User: What chemical problem does this site on a BrnT family toxin from a Hyphomicrobiales bacterium pose?

Reply: It mixes greasy side chains, charged loops and exposed backbone, so a binder must cover nonpolar surface without stranding polar groups. Every structure and effect here is computed, and none is confirmed by experiment.

User: The target is: MMPKPRQAYTLVEEAGFAEFEWHEAKRSRNWNVHQLDFEDVKDIFLRPHVCAPSIRGKEQRWSAVGLLDGVEVTVIFTMRGERCRLISARRARHDERRTYHEAVRHRSTEGKN

The starting minibinder, 72 residues long, is: MEKEIKEVLEKLKKLFEKEKSKAFRYLLQVLINETEFIIKNIKYYSKEEQKEHLELFEFYYDDIEEDIKESQ

Backbone model:
């Protein structure tokens, strides 16, 4: 088998979202199922994280992987104008954690030379 | 589908160049990188996969462009 492409993720230092929003019912469900509160999760966007489009959505969806209190989390979000709407958040999977750390380890364009 | 995907890439770059919103530039940069990745690796994707990516990129482009116009 020749080289297989990995899903491309883009390293982002900071998102710049003006505001965050969510349905409170989804926030409660996410806490009950994943023990991750959307109010805390939004902070991953203020620090280095990786992002890619979500392939499966009929609505514009994005997947981000970042660090929250030492734990790698995967966040699904969409946009409402410039507002970031959080849809779900969960612990990152093995391959997502690897992708995140590889990207953060090589962040900074200094590695080009 | 490579030509059509490249055309979407050029549209994304034009929108990125003129867009001032950090949030929209963030999303456009992610799409540009993903589109460039698919083009660079096009031979590893079936024709069906290429079509799916093209449709996805066109959908995202149209949706972002619409959001930008509504924000002006």
């Amino acid at each position: 088998m020749m080289p297989k492409p990995r899903q491309a993720y883009t390293l982002v230092e900071e998102a710049g979202f003006a505001e965050f929003e969510w349905h409170e019912a989804k926030r409660s469900r996410n806490w009950n199922v994943h023990q991750l509160d959307f109010e805390d999760v939004k902070d991953i966007f203020l620090r280095p994280h990786v992002c890619a489009p979500s392939i499966r959505g009929k609505e514009q969806r994005w997947s981000a992987v970042g660090l929250l209190d030492g734990v790698e989390v995967t966040v699904i979000f969409t946009m409402r104008g410039e507002r970031c709407r959080l849809i779900s958040a969960r612990r990152a999977r093995h391959d997502e954690r690897r992708t995140y750390h590889e990207a953060v380890r090589h962040r900074s364009t200094e590695g080009k030379n | 589908m490579e030509k059509e995907i490249k055309e979407v890439l050029e549209k994304l770059k034009k929108l990125f160049e003129k867009e001032k919103s950090k949030a929209f530039r963030y999303l456009l940069q992610v799409l540009i990188n993903e589109t460039e990745f698919i083009i660079k690796n096009i031979k590893y994707y079936s024709k069906e996969e290429q079509k799916e990516h093209l449709e996805l990129f066109e959908f995202y482009y149209d949706d972002i462009e619409e959001d930008i116009k509504e924000s002006q």

Binder Lys22 grazes target Ala15 and Gly16, while Val30 sits against target Thr10, Cys51, Ala52, Pro53 and Trp62. Does K22R+V30I make the binder stickier?

Reply: No, it is predicted to be about equally sticky, so the start remains the incumbent. Arg22 meets target Gly16 and Ile30 keeps valine's partners, suggesting room for an extra methylene.

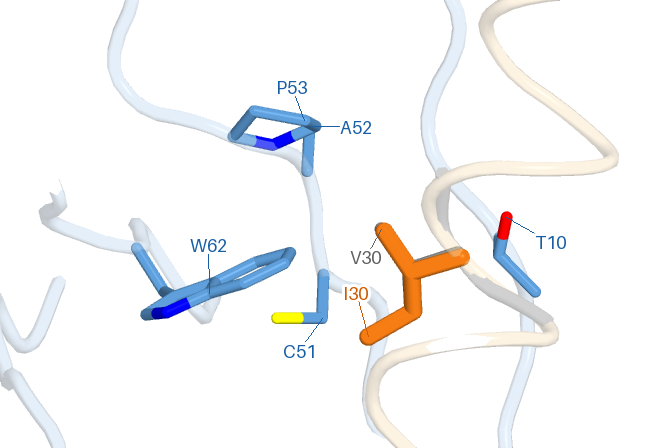
V30I beside target Thr10, Pro53 and Trp62, with the old side chain gray, the new orange and target residues blue. Dashes in these pictures mark polar contacts in a single prediction; the description keeps to bonds found in a majority of the models.

User: Binder Asn41 touches target Pro5. What does changing it along with Val30, in V30W+N41F, do to binding?

Reply: It greatly weakens predicted binding, leaving no reliable placement. Tryptophan may overfill valine's space, though Phe41 could contribute.

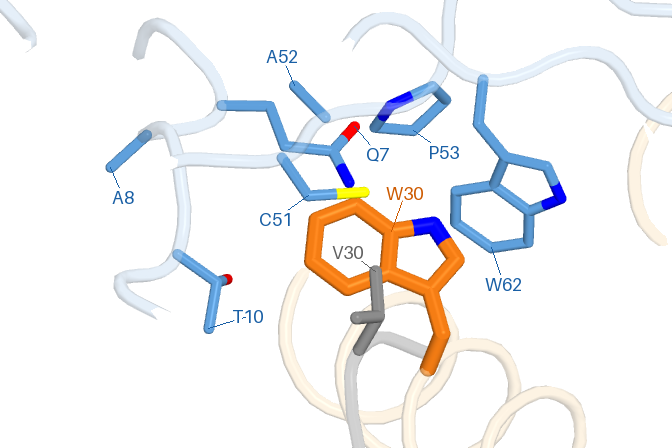
V30W near target Cys51, Pro53 and Trp62.

User: Binder Leu27 lies against target Trp62 and Met79, near Val30's patch. How would L27V+V30R change engagement?

Reply: Modelled engagement falls sharply, and the arrangement is uncertain. Shortening leucine while putting a charge on nonpolar surface could cost packing and desolvation together.

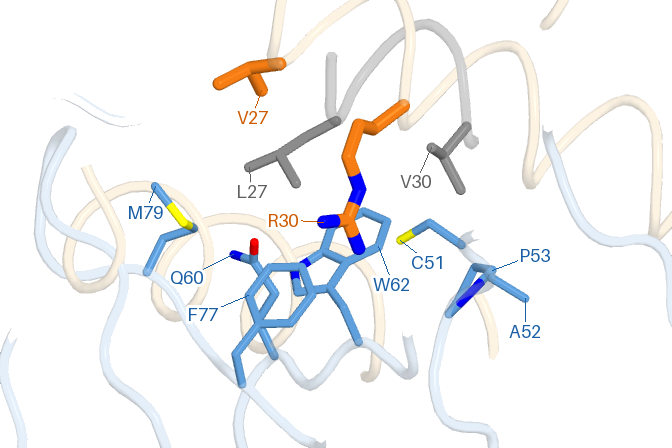
L27V+V30R overlaid on the incumbent's pose, near target Pro53, Trp62 and Met79.

User: Binder Ala23 touches target Phe17, and Glu34 touches target Pro53. Is A23R+E34L stickier?

Reply: No, about the same in the prediction, so the incumbent stays. Both contacts persist and Arg23 reaches target Glu82, but binder Phe24 loses target Gly81 and Glu82. Gains and losses may cancel.

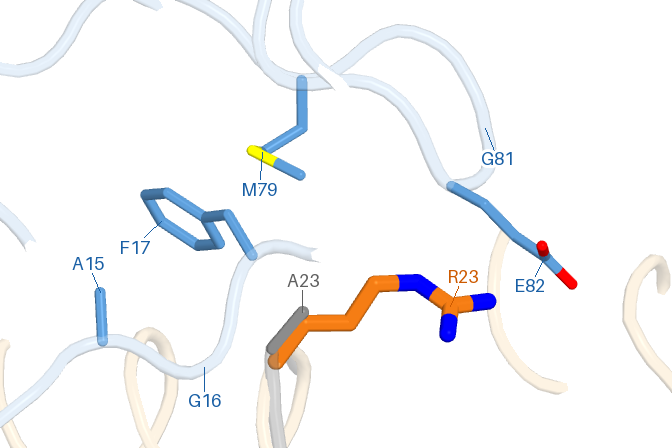
A23R near target Phe17 and Glu82.

User: Binder Leu31 meets target Pro53 and Trp62, and Phe37 covers target Pro5, Arg6 and Ala8. What does L31R+F37W do?

Reply: It weakens computed binding, with no trustworthy geometry. Either the charge at a greasy contact or the larger ring could be responsible.

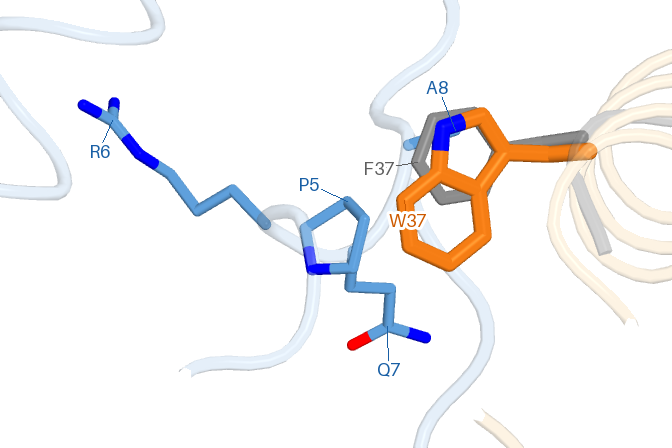
F37W beside target Pro5, Arg6, Gln7 and Ala8.

User: Binder Phe24 rests on target Gly81 and Glu82. Tyr26 contacts target Val12, Ala15, Phe17 and Cys51, and hydrogen-bonds to His49. How would F24E+Y26M affect engagement?

Reply: It is expected to weaken greatly, and no dependable pose emerges. Both rings disappear, and Glu24 might repel target Glu82.

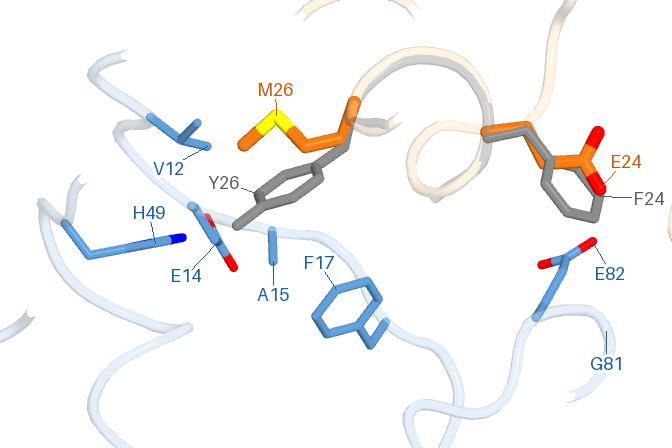
F24E+Y26M overlaid on the incumbent's pose, near target Phe17, His49 and Glu82.

User: Binder Tyr60 contacts target Pro53, Gln60 and Trp62, and hydrogen-bonds to the backbone of Ser54 and Arg61. Replacing both it and Tyr26, is Y26E+Y60A stickier?

Reply: No, it is predicted to be far less sticky, with its position unresolved. Each tyrosine combines broad packing with hydrogen bonding, which the replacements probably cannot reproduce. Their separate shares are unknown.

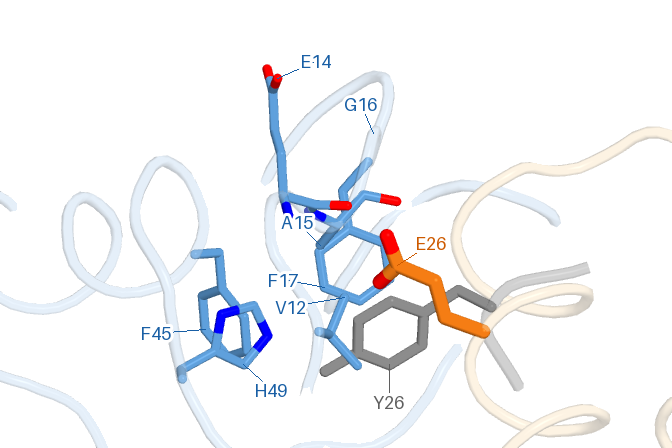
Y26E overlaid on the incumbent's pose, near target Val12, Phe17 and His49.

User: Binder Asn33 hydrogen-bonds to target Thr10. What does N33D do to binding?

Reply: It weakens modelled binding and leaves the pose doubtful. Aspartate has nearly the same shape, so its charge or the missing amide donor is the likely cause.

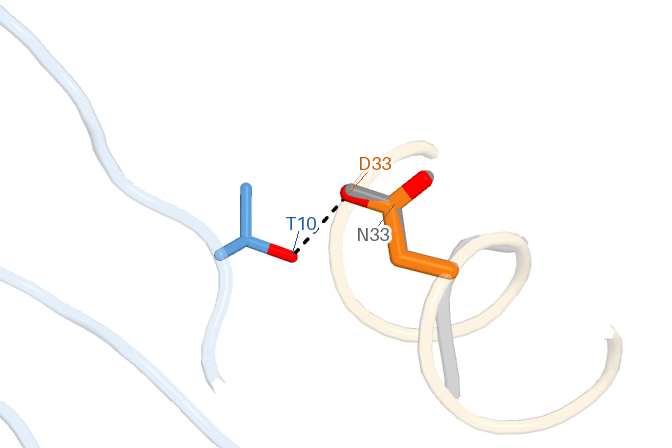
N33D beside target Thr10.

User: Binder Val30 and Asn33 both touch target Thr10. How would V30F+N33S change engagement?

Reply: Predicted engagement weakens, without a convincing placement. Phenylalanine may crowd the site, as suspected for tryptophan, or serine may be too short.

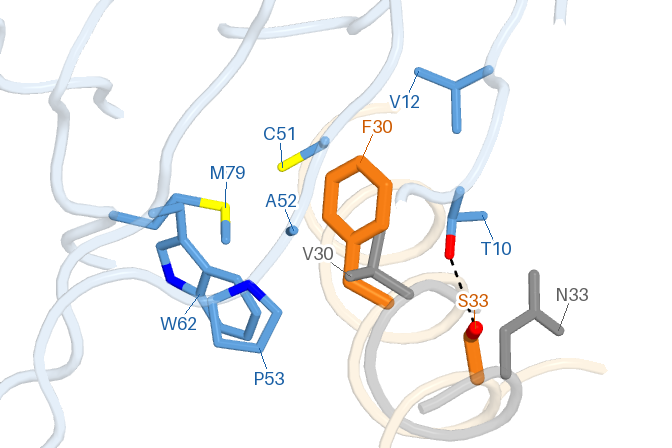
V30F+N33S near target Thr10, Pro53 and Trp62.

User: Binder Ser21 only brushes target Glu82, which Phe24 also contacts. Does S21N+F24Q make it stickier?

Reply: No, less sticky by prediction, and the geometry is unsettled. Glutamine is neutral, so losing the ring may matter even without added charge, though Asn21 clouds that inference.

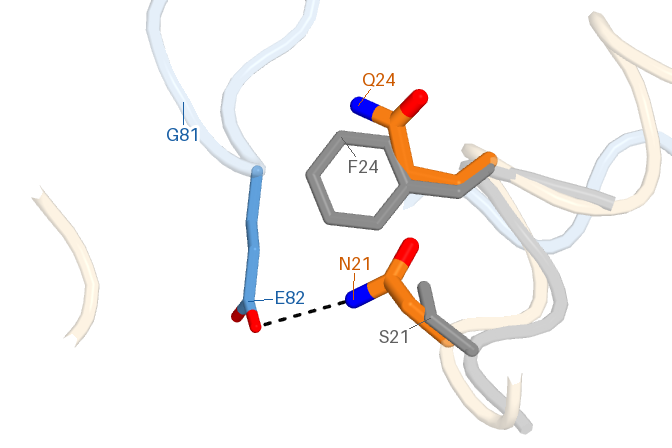
S21N+F24Q near target Gly81 and Glu82.

User: Binder Asp67 skims target Gln60, Met79 and Gly81, beside Phe24's contact. What does F24D+D67Y do?

Reply: Computed binding drops steeply, with no credible pose. Aspartate replaces a ring with an acid near target Glu82, and Tyr67 adds bulk. Either could hurt.

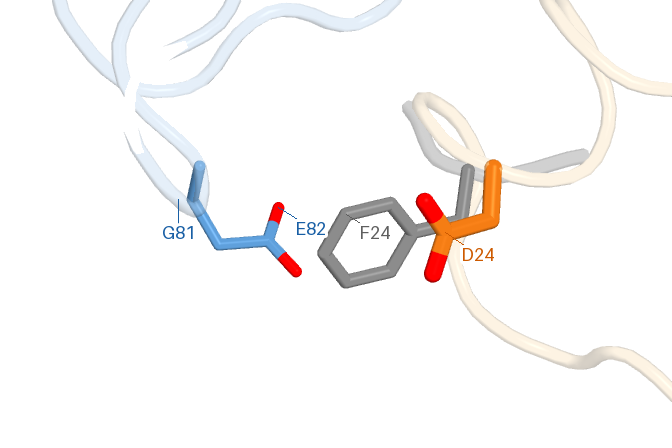
F24D beside target Gly81 and Glu82.

User: Back at binder Ala23, against target Phe17, how would A23E change engagement?

Reply: It weakens predicted engagement, and the placement is unreliable. Arginine was tolerated here in a paired step, so negative charge near target Glu82 seems likelier than size as the cause.

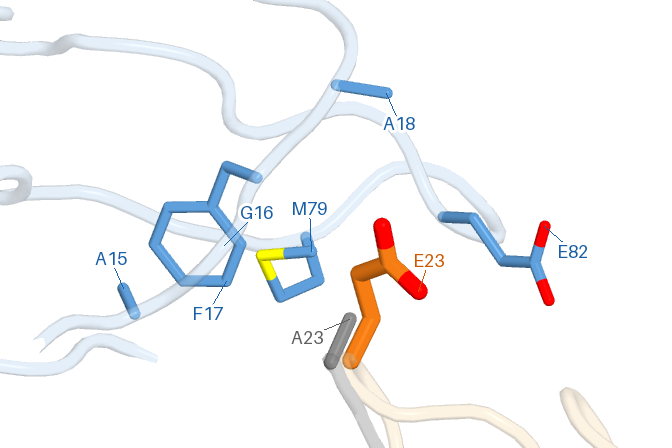
A23E near target Phe17 and Glu82.

User: Is the binder stickier with L31I, where leucine touches target Pro53 and Trp62?

Reply: No, it is modelled as less sticky, with no firm pose to explain why. The residues are isomers, so branching nearer the backbone may spoil the fit or the helix.

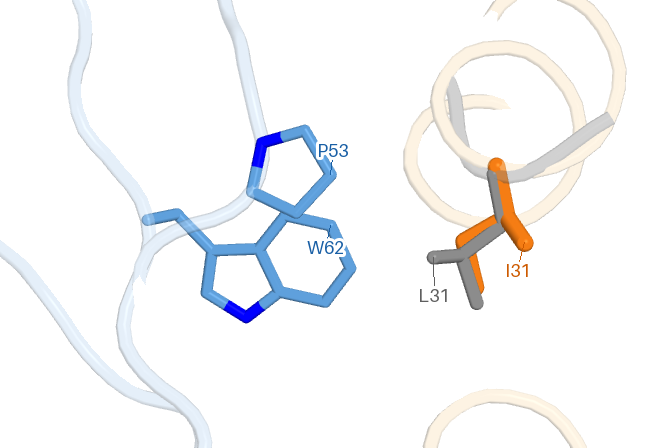
L31I beside target Pro53 and Trp62.

User: What does D67N do, given binder Asp67's faint contact with target Gln60, Met79 and Gly81?

Reply: It greatly strengthens predicted binding and becomes the incumbent. Asn67 settles against target Met79 and Gly81 and hydrogen-bonds to the Gly81 backbone. An amide can donate to a backbone carbonyl, which a carboxylate cannot, and is cheaper to bury. That plausibly explains the gain.

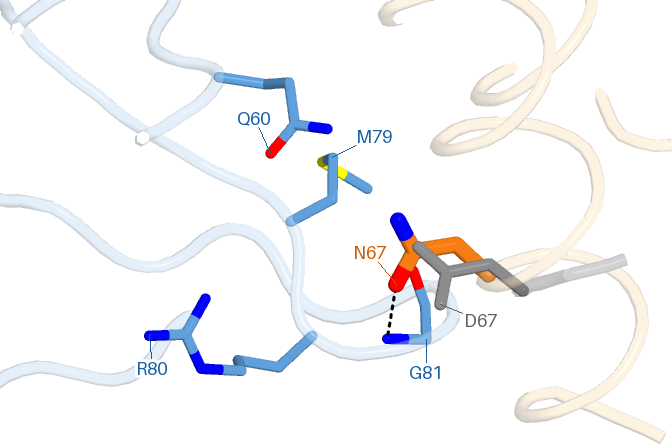
D67N near target Met79, Arg80 and Gly81.

User: In this incumbent, binder Phe24 still meets target Gly81 and Glu82. Tyr60 spans target Pro53, Ile55, Gln60, Arg61 and Trp62, with backbone hydrogen bonds. How would F24Y+Y60E change engagement?

Reply: It weakens modelled engagement greatly. Glu60 keeps only target Pro53. Tyr24 gains target Met79 and a hydrogen bond to the Gly81 backbone, while binder Asn67 loses both. Tyr24 may displace Asn67, compounding the loss of Tyr60.

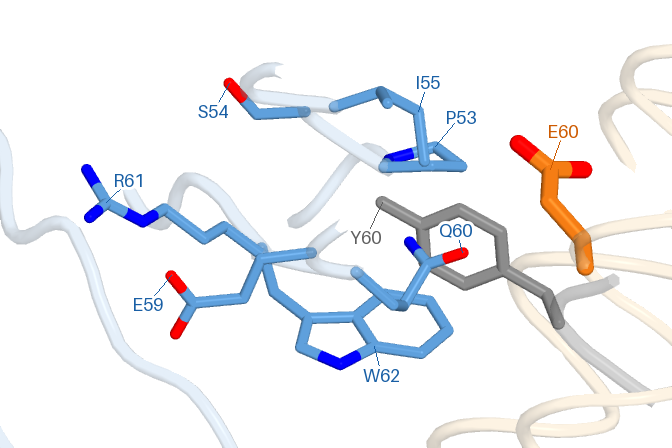
Y60E near target Pro53, Arg61 and Trp62.

User: Is F24H alone stickier, at that same contact with target Gly81 and Glu82?

Reply: No, the prediction is less sticky. His24 hydrogen-bonds to the target's Gly81 backbone and still touches Glu82, but binder Ser21 loses its hydrogen bond to Glu82. A new bond apparently does not compensate for that and a smaller, more polar ring.

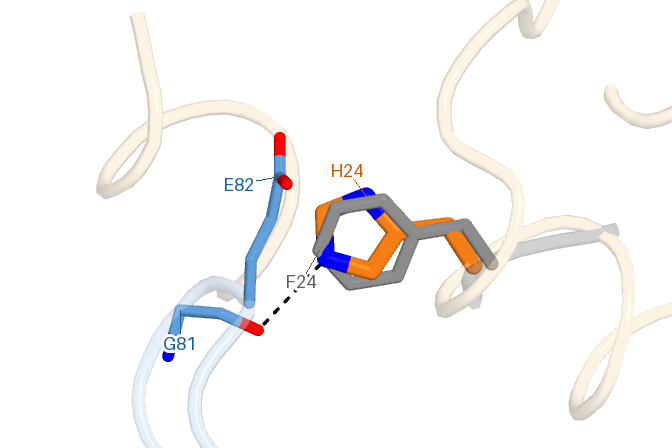
F24H beside target Gly81 and Glu82.

User: Binder Leu27 now contacts target Trp62, Phe77 and Met79. What does L27F do?

Reply: Nothing notable: predicted binding holds steady, and the incumbent stays. Phe27 keeps those partners and adds target Phe17. The ring seems to fit, but the contacts don't explain why it brings no gain.

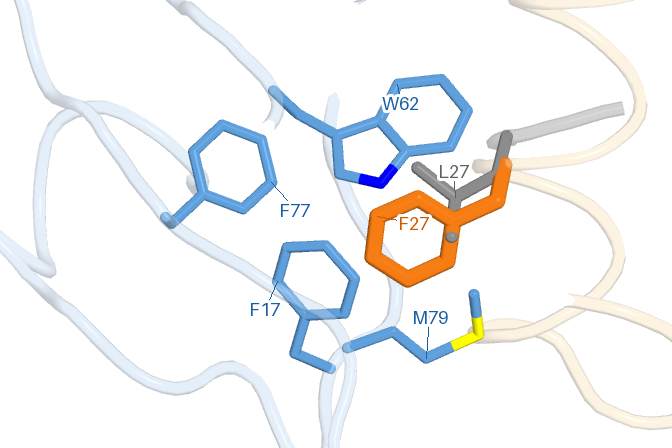
L27F among target Phe17, Trp62, Phe77 and Met79.

User: Binder Val30 now touches target Thr10, Cys51, Ala52 and Trp62, and Phe59 touches target Ile55, Lys58 and Gln60. How would V30T+F59G change engagement?

Reply: It strengthens computed engagement and becomes the incumbent. Thr30, shaped like valine, keeps all those partners but Thr10, while Gly59 only grazes target Gln60. Binder Glu34 gains a hydrogen bond to target Tyr9 and Tyr44 reaches target Lys4, though Asn33 loses its bond to target Thr10. The target's N-terminal loop may settle differently, but neither mutation can be credited alone.

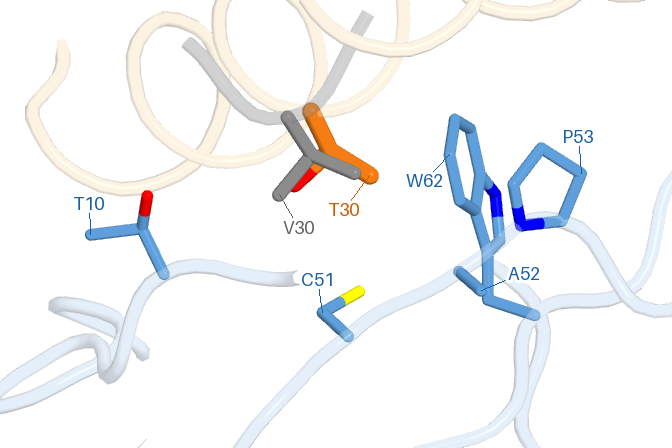
V30T near target Cys51, Ala52 and Trp62.

User: Which design is best overall?

Reply: The one carrying V30T+F59G+D67N, predicted to bind far better than the start, with a confidently modelled interface: MEKEIKEVLEKLKKLFEKEKSKAFRYLLQTLINETEFIIKNIKYYSKEEQKEHLELFEGYYDDIEENIKESQ

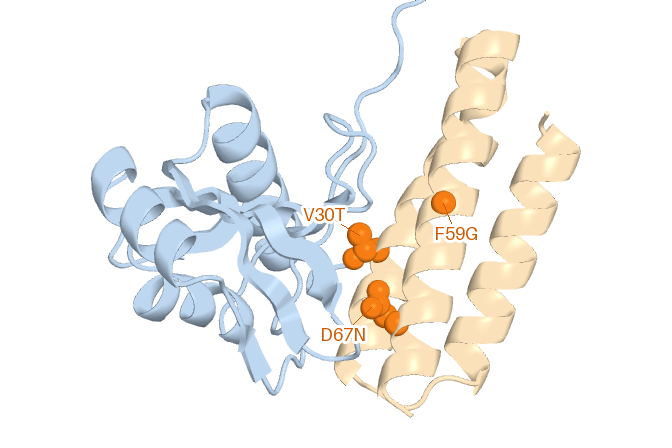
The final complex, with the target pale blue, the binder pale orange and side chains differing from the start as orange spheres.

User: What does this target want from a binder?

Reply: The predictions favor nonpolar cover around target Trp62, with leucine at binder position 31 and leucine or phenylalanine at 27. Position 30 suits a compact, beta-branched side chain. They favor keeping binder Tyr26 by target His49, Tyr60 by the target backbone at Arg61, and Phe37 by target Pro5, although these were changed only in pairs. At target Gly81, they favor binder Phe24 for packing and a neutral amide at 67 for the backbone hydrogen bond. The ring at binder position 59 appears dispensable.

They disfavor acids at binder positions 23, 33 and 67, polar replacements for Phe24, and isoleucine at 31. On paired evidence only, large rings or arginine at 30 are also best avoided.